# Shaping a nanobody against Arabidopsis TCHQD

The target is the glutathione S-transferase TCHQD of Arabidopsis thaliana: MQLYHHPYSIDSQRVRLALEEKGIDYTSYHVNPITGKHMDPSFFRMNPNAKLPVFRNGSHIILDTIEIIEYLERIAEVSSGIEDATFNREVVEWMRKIREWESKLFTLAHIPDNRRLYVSKFLRMVVIARMAESPDLASAYHRKLREAYDTEDKLKDPGALRRSKDHLLRLLDEVETKLEGTTYLAGNEFSMADVMLIPVLARLSLLDLEEEYISSRKNLAEYWALVRRRPSYKKVIGRYFNGWRKYATLVKTWMFVRVRSLLRKY

The starting binder is a nanobody: QVQLQESGGGLVQPGGSLRLSCAASGFTFSSYAMSWVRQAPGEGREWVSSISSSGGSTYYADSVKGRFTIARDNVKNTLYLLMDSLKSDDTAVYYCARDYRYSGSYDEYFDYWGQGTQVTVSS

Here is the predicted structure of the unmutated complex.
């Protein structure tokens, strides 16, 4: 089983948490979306939406996070012979609700404009180069180029940014209320609903927003402290949010983008 | 309000082909798995096929494997069932259903249903 992902991608973290909690072995391939590697023609043919993660088991390719988790539930059930009673209607409803919050717009709104625009211009130039090199993929690359411009327009719209923040606040208020009665999001046992939520909280931590969004909610703050002690969290997220790995990733990414821009080799 | 509208049914000879369509509205279509379920006269409902929210995974009942193809277009909010090599046993009302759970084998997870479209295979 192969996973193409990036350690700082929310959906990549979700799939990796599910894999670790189920004890499923996989081969990890890092693909950095800021460098435009996910737009390379070979990767794009496998993944025309150019989104991470990409899960592969032989010839079977799964692109959607919830679909990947559903597949992993089935594999775990087959190998254990025991159906997981914690994967039920409430879990799926929470998973869908949490996925509906668009983290990309929210994250980009918390990055300095000069850095964001520099990377955005680089990625558009990569897409334009790939359209010229691979005419058979041109319509799919053109769609990605339109998506990039649409995202830039949303970042200029204060109403869109406010709606994204208000959506997150409503989601976290619902979570706070649910956690009054349960240890985990969908009950007193850890489930795939928690796998979907934990990377959202980790993103807020990465953006230095814990006090505003997490610590202000008593039950959510206790939950956040609890789930960070899990071995899966430490391996998938905690390992990458500390020290040299975070710094090394930033340096490699900026050097790659800077060198390719200066050489005009996209 | 959630709405599902099937079309494309009709009368066809054995060995013939039909394409069913289901137009979806009132919800984020791309967020839900979708299924086809059929009901023959005087019988219970039989699950036919399911497709994941993105279209990346498809599932089929043994009775239709290799003959039917499920597809979706998340831009047009439309679900399809391409039926080839039709048999008299395929005569039924075909329903489009929204799926809560990804397994596709449990009809208890279908929360919204269409009105159905009649498929008749007759020699």
């Amino acid at each position: 089983m192969q996973l193409y992902h990036h350690p700082y991608s929310i959906d990549s973290q979700r799939v990796r948490l599910a894999l670790e909690e189920k004890g499923i072995d996989y081969t990890s391939y890092h693909v950095n979306p800021i460098t435009g590697k996910h737009m390379d023609p070979s990767f794009f043919r496998m993944n025309p939406n150019a989104k991470l993660p990409v899960f592969r088991n032989g010839s079977h390719i799964i692109l959607d996070t919830i679909e990947i988790i559903e597949y992993l539930e089935r594999i775990a059930e087959v190998s254990s012979g025991i159906e997981d009673a914690t994967f039920n209607r409430e879990v799926v409803e929470w998973m869908r609700k949490i996925r509906e919050w668009e983290s990309k717009l929210f994250t980009l709104a918390h990055i300095p404009d000069n850095r964001r625009l520099y990377v955005s211009k680089f990625l558009r130039m990569v897409v334009i180069a790939r359209m010229a090199e691979s005419p058979d993929l041109a319509s799919a690359y053109h769609r990605k180029l339109r998506e990039a411009y649409d995202t830039e327009d949303k970042l200029k719209d204060p109403g869109a940014l406010r709606r994204s923040k208000d959506h997150l606040l409503r989601l976290l208020d619902e979570v706070e209320t649910k956690l009054e009665g349960t240890t985990y999001l969908a009950g007193n046992e850890f489930s795939m609903a928690d796998v979907m939520l934990i990377p959202v909280l980790a993103r807020l931590s990465l953006l230095d927003l814990e006090e505003e969004y997490i610590s202000s909610r008593k039950n959510l703050a206790e939950y956040w402290a609890l789930v960070r002690r899990r071995p899966s969290y430490k391996k998938v997220i905690g390992r990458y949010f500390n020290g040299w790995r975070k710094y090394a990733t930033l340096v490699k990414t900026w050097m790659f983008v800077r060198v390719r821009s200066l050489l005009r080799k996209y | 309000q959630v709405q599902l509208q099937e079309s494309g049914g009709g009368l066809v000879q054995p060995g013939g082909s039909l394409r069913l369509s289901c137009a979806a509205s009132g919800f984020t279509f791309s967020s839900y798995a979708m299924s086809w379920v059929r009901q023959a006269p005087g019988e219970g409902r039989e699950w036919v096929s399911s497709i994941s929210s993105s279209g990346g995974s498809t599932y089929y009942a043994d009775s239709v494997k290799g003959r039917f193809t499920i597809a979706r277009d998340n831009v047009k909010n439309t679900l399809y069932l391409l039926m080839d090599s039709l048999k008299s046993d395929d005569t039924a009302v075909y329903y489009c259903a929204r799926d809560y759970r990804y397994s596709g084998s449990y009809d208890e997870y279908f929360d919204y249903w269409g009105q159905g479209t009649q498929v008749t295979v007759s020699s």

The target surface of interest is mostly helical and rich in charge. One stretch presents E67, E70, R74 and E77, while another presents R89, V92 and R96.

All structures here are computed, and each outcome is a change in binding that is predicted rather than measured. Each round makes replacements in the template, the best design so far. Residues are numbered sequentially along each chain, without an antibody scheme.

## Round 1: S53G/S103T

S53G removes a side chain from the binder's CDR2 loop, and S103T adds a methyl group in CDR3. The starting design has no reliable placement, so neither serine has assignable contacts. The prediction stays equally poor and the placement uncertain, though this variant becomes the template.

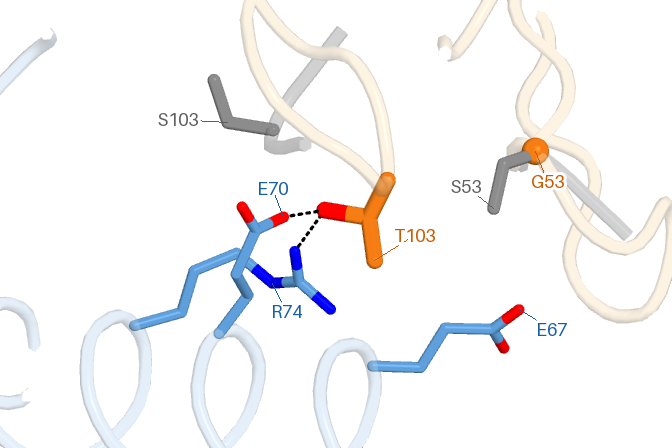
S53G/S103T near target E67, E70 and R74, with the old binder overlaid on the new pose, old side chains gray, new ones orange and target residues blue. In every panel, a dashed line is a polar contact in that particular model; the discussion ignores those that don't recur across predictions.

## Round 2: S54Y/T103S

S54Y puts an aromatic ring in CDR2, and T103S restores serine; neither old residue has a dependable partner. Predicted binding is just as poor. With still no trustworthy interface to interpret, the template stays.

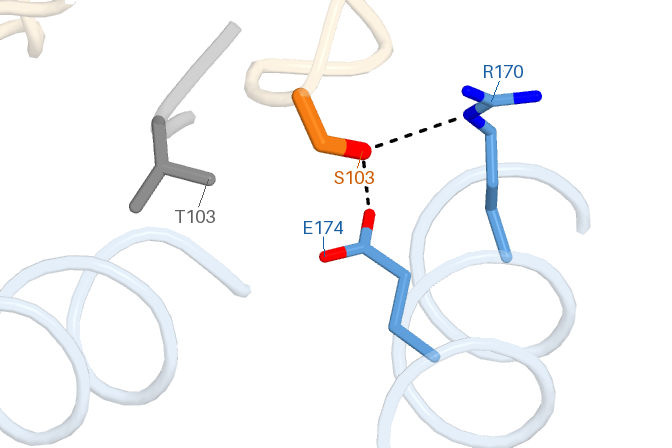
T103S with target R170 and E174, the old binder overlaid on the new pose.

## Round 3: G53S/S105Y/D107R

G53S returns a hydroxyl to CDR2, while S105Y adds a ring and D107R reverses a charge in CDR3, all at positions without defined contacts. The result is a large predicted gain and a new template.

The binder now settles on the site. S53 hydrogen-bonds to target E67 through backbone and side chain, Y105 lies against target R74, and R107 finds no lasting partner. Hydroxyls suit carboxylates and rings suit arginine, but no single replacement can take the credit.

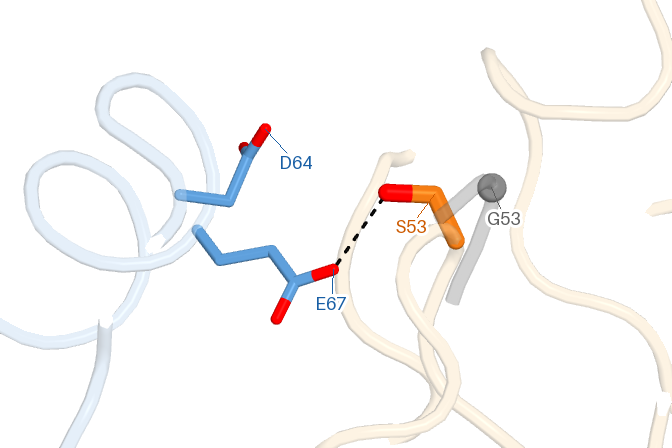
G53S beside target D64 and E67.

## Round 4: R107K/E108P

R107K and E108P alter CDR3 residues that make no persistent target contact. The variant comes out behind in the prediction. K107 only grazes target E83, P108 has no steady partner, and binder R101 loses target F87 as neighboring contacts shift. Proline restricts the backbone and may reshape the loop, although its effect is not separated from lysine's.

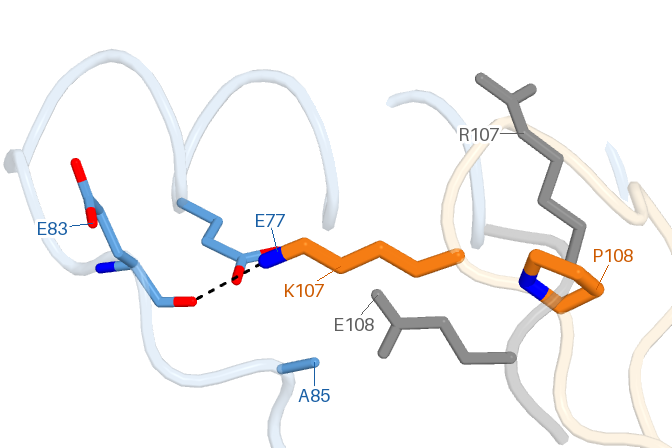
R107K/E108P with target E77, E83 and A85, the old binder overlaid on the new pose.

## Round 5: S53G/T103S/Y105S

This round shrinks three binder residues: S53, bonded to target E67; T103, resting on target E70 with a backbone hydrogen bond; and Y105, against target R74. Predicted affinity decreases sharply, and the binder can no longer be placed reliably. Losing the hydroxyl at 53 or the ring at 105 is a plausible cause. R107, still present, is not enough to hold the pose.

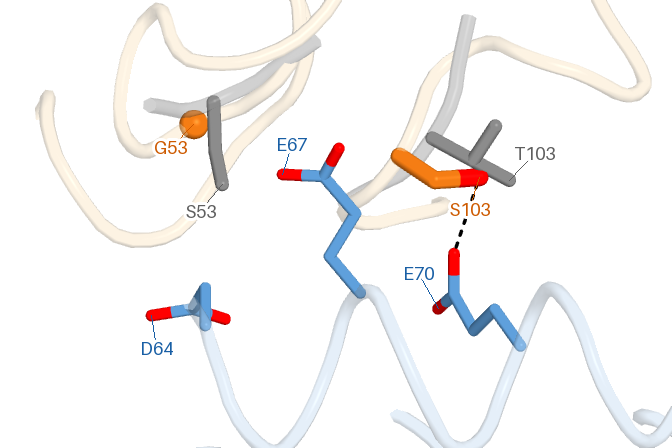
S53G/T103S near target D64, E67 and E70.

## Round 6: S54T/Y106W

S54T adds a methyl to a serine hydrogen-bonded to target E67, and Y106W enlarges a CDR3 tyrosine bonded to target E77. Predicted binding is about the same, so the template stands.

T54 keeps the bonds and also touches target D64. W106 keeps its bond while spreading over target E70, E73, R74 and E77. The broader contact brings no net predicted benefit.

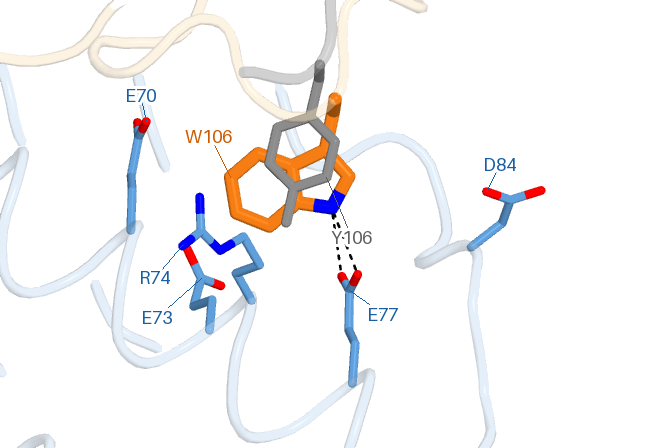
Y106W among target E70, E73, R74 and E77.

## Round 7: Y106W

Y106W now comes alone, again replacing the tyrosine bonded to target E77. This design is predicted to bind worse. W106 makes the same contacts as in round 6, but among other shifts binder S31 loses its packing against target R96, R101 against target F87, and Y102 against target V92. Accommodating the larger ring may disturb the fit elsewhere, a cost that S54T perhaps offsets in round 6.

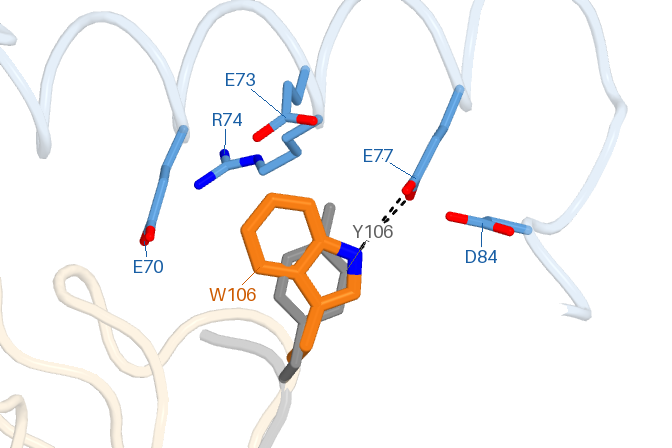
Y106W with target E70, E73, R74, E77 and D84.

## Round 8: Y100W/T103S

Y100W enlarges a CDR3 ring that lies against target R89 and V92, and T103S trims the residue beside target E70. Predicted affinity increases, and both replacements enter the template.

W100 additionally reaches target N88 and retains the backbone hydrogen bond to target R96. S103 adds a side-chain hydrogen bond to target E70. The broader ring, the better-placed hydroxyl or both could be responsible.

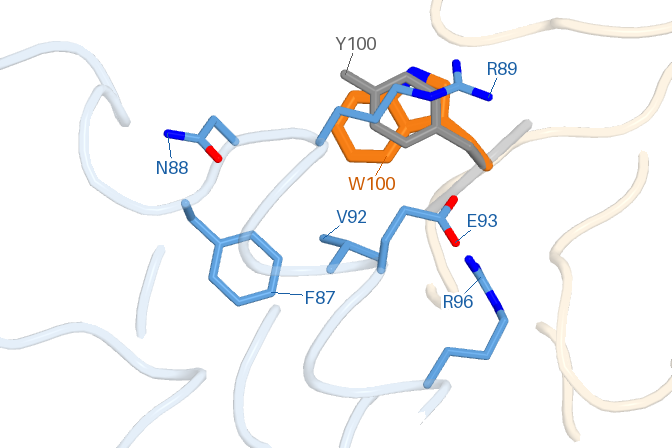
Y100W beside target N88, R89, V92 and R96.

## Round 9: R101M

R101M removes the charge from a CDR3 residue resting against target E70 and F87. The outcome is a predicted loss. Methionine touches the same residues, which suggests that arginine offers more than bulk, probably a positive charge near the target's glutamate.

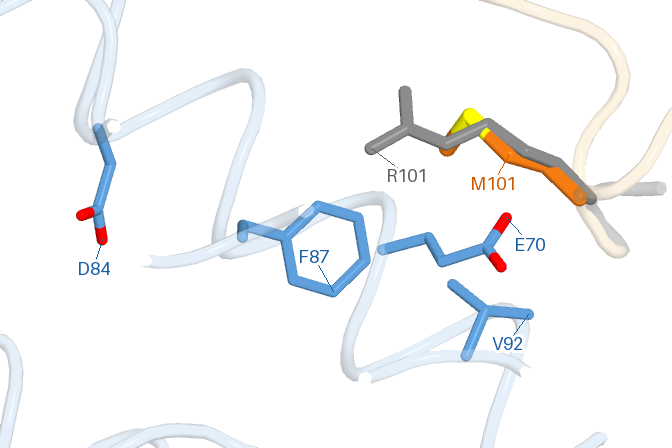
R101M near target E70, D84, F87 and V92.

## Round 10: W100Y/R107K/E108P

W100Y shrinks the ring covering target N88, R89 and V92, while R107K/E108P changes residues without stable partners. The variant falls far behind in the prediction.

Y100 no longer reaches target N88, K107 merely brushes target D84, and binder S103 loses its packing against target E70. The predicted loss exceeds that of round 4, consistent with a preference for tryptophan at 100, though the templates differ.

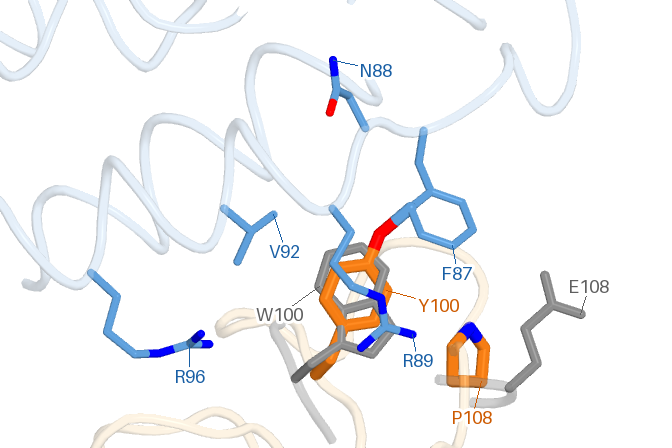
W100Y/E108P with target N88, R89, V92 and R96.

## Round 11: Y106W

Y106W is made in the current template, where the tyrosine leans on target R74. Predicted affinity decreases slightly. W106 adds contact with target E70 and E73 and bonds to target E77, but binder E108 now sits near target E83. Repulsion between these acids may cancel what the ring adds.

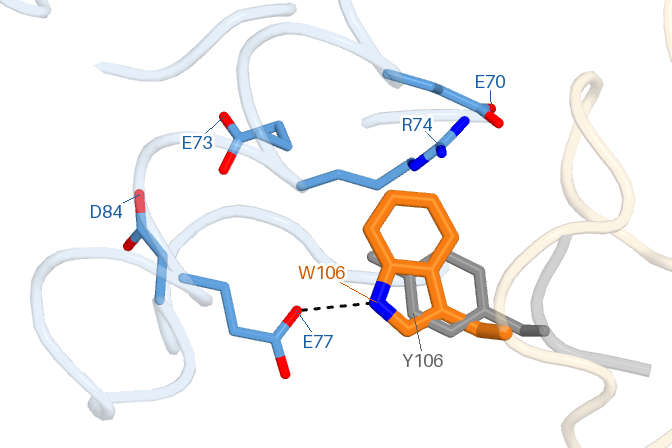
Y106W beside target E70, E73, R74 and E77.

## Round 12: Y106W/E108P

Y106W, at the contact with target R74, is paired with E108P, at a position lacking steady contact. A large predicted loss follows. W106 lies only against target R74, which binder Y105 gives up while meeting target Y71. Comparison with round 11 implicates proline, which in this setting may change how the loop presents its rings.

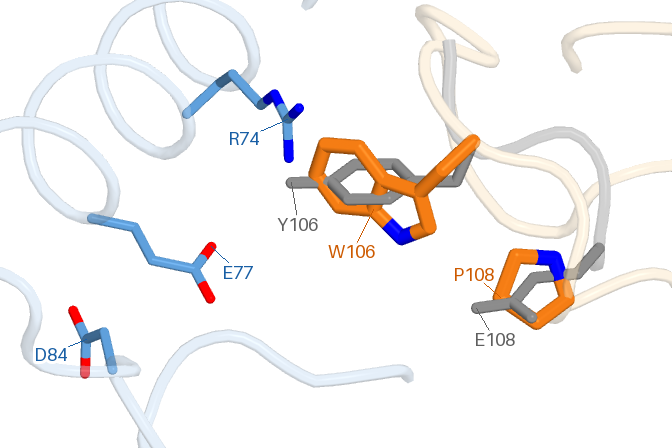
Y106W/E108P near target R74, E77 and D84.

## Round 13: Y109E

Y109E substitutes an acid for a CDR3 tyrosine that has no lasting hold on the target. The design comes out ahead in the prediction and becomes the template.

E109 has no steady partner either, so direct contacts do not explain the result. Elsewhere, binder Y102 gains a hydrogen bond to target R96 and binder R101 leaves target F87, hinting at an indirect effect on loop shape.

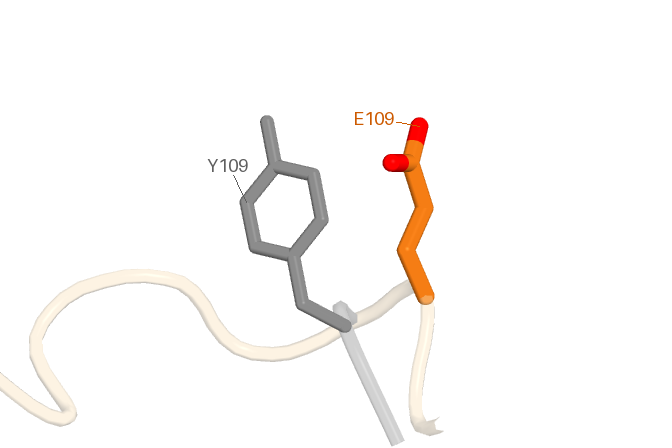
Y109E, with no target residue near enough to draw.

## Round 14: S35N/Y106W

S35N changes a CDR1 serine without stable target contact, and Y106W replaces a tyrosine that now only skims target R74 and E77. The prediction is essentially level, and neither is kept. N35 remains unengaged, while W106 meets target E70 and R74 and bonds to target E77. Binder Y102 loses its bond to target R96, possibly balancing those additions.

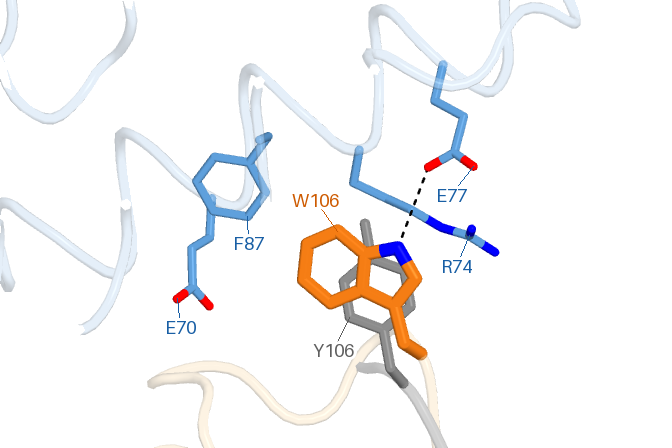
Y106W with target E70, R74, E77 and F87.

## Round 15: G104N/E108P

G104N and E108P both reduce backbone freedom at CDR3 positions with no regular target partner. Predicted affinity hardly moves, leaving the template in place.

Neither new residue engages the target. Binder Y105 picks up target H60 and I62, while binder Y102 loses its bond to target R96. The cost of proline at 108 therefore seems to depend on the surrounding sequence.

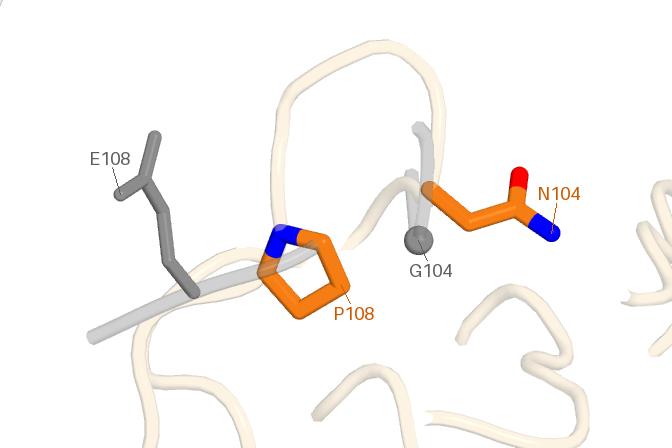
G104N/E108P, with no target residue within drawing distance.

## Round 16: W100E/D111E

W100E exchanges the ring over target N88, R89 and V92 for an acid, and D111E lengthens a CDR3 residue salt-bridged to target R89. The variant is predicted to bind far worse.

Both glutamates form salt bridges with target R89, and E100 touches target F87, but the ring's former packing is gone. An exposed ion pair is probably a poor substitute for that broad contact, although D111E may share the blame.

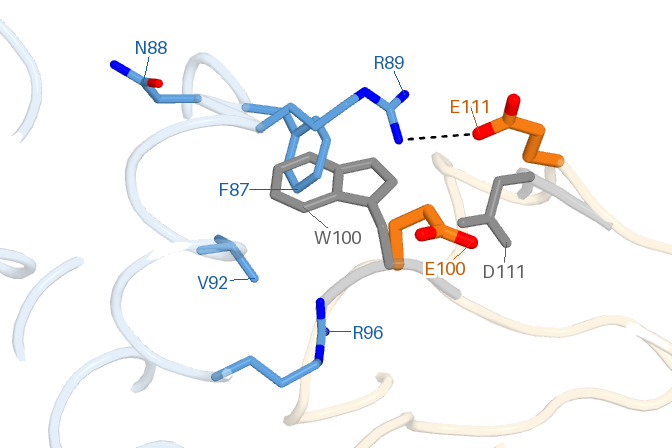
W100E/D111E near target F87, N88, R89 and V92.

## Round 17: S57T/E108P

S57T branches a CDR2 serine in faint contact with target H60, and E108P again replaces the unengaged glutamate. The result is probably a predicted loss, and the template is retained.

T57 just reaches target E67, and P108 has no firm partner. Binder G104 and Y105 gain contacts with target E70, while binder S52 and S103 lose packing and Y102 loses its bond to target R96. This exchange may be unfavorable, but neither replacement is isolated.

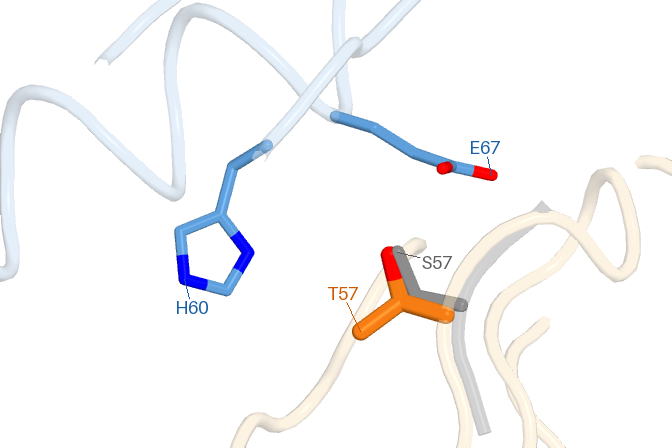
S57T beside target H60 and E67.

## What this target wants from a binder

The best design overall comes from round 13. It differs from the start by Y100W/S105Y/D107R/Y109E, has a confidently modelled interface and is predicted to bind far better.

Its sequence is: QVQLQESGGGLVQPGGSLRLSCAASGFTFSSYAMSWVRQAPGEGREWVSSISSSGGSTYYADSVKGRFTIARDNVKNTLYLLMDSLKSDDTAVYYCARDWRYSGYYREEFDYWGQGTQVTVSS

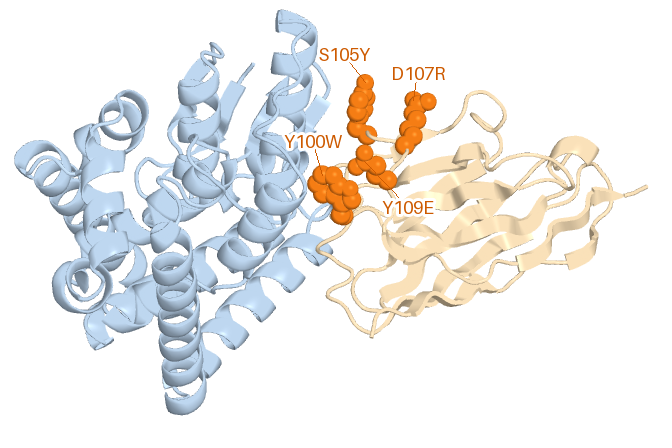
The final complex, with the target pale blue, the binder pale orange and side chains that differ from the start as orange spheres.

The predictions favor small hydrogen-bond donors facing the target's acids: binder S52, S53 and S54 around target E67, and binder S103 at target E70. Beside that glutamate, they prefer arginine to methionine at binder position 101.

They also favor aromatic rings over the target's arginines and valine. Binder W100 covers target N88, R89 and V92, binder Y102 covers target I66, V92 and R96, and binder Y105 meets target R74. Binder S31 and Y32 flank target R96, and binder D111 pairs with target R89. Several of these positions are never varied, so their roles rest on the modelled structure alone. Outside the direct contacts, glutamate is preferred to tyrosine at binder position 109.

The predictions discourage stripping the binder's side chains at 53 and 105 together, or trading the ring at 100 for an acid, though both lessons come from combined replacements. No variant with tryptophan at 106 or proline at 108 yields a predicted gain, even when it adds contacts, so the predictions favor keeping Y106 and E108.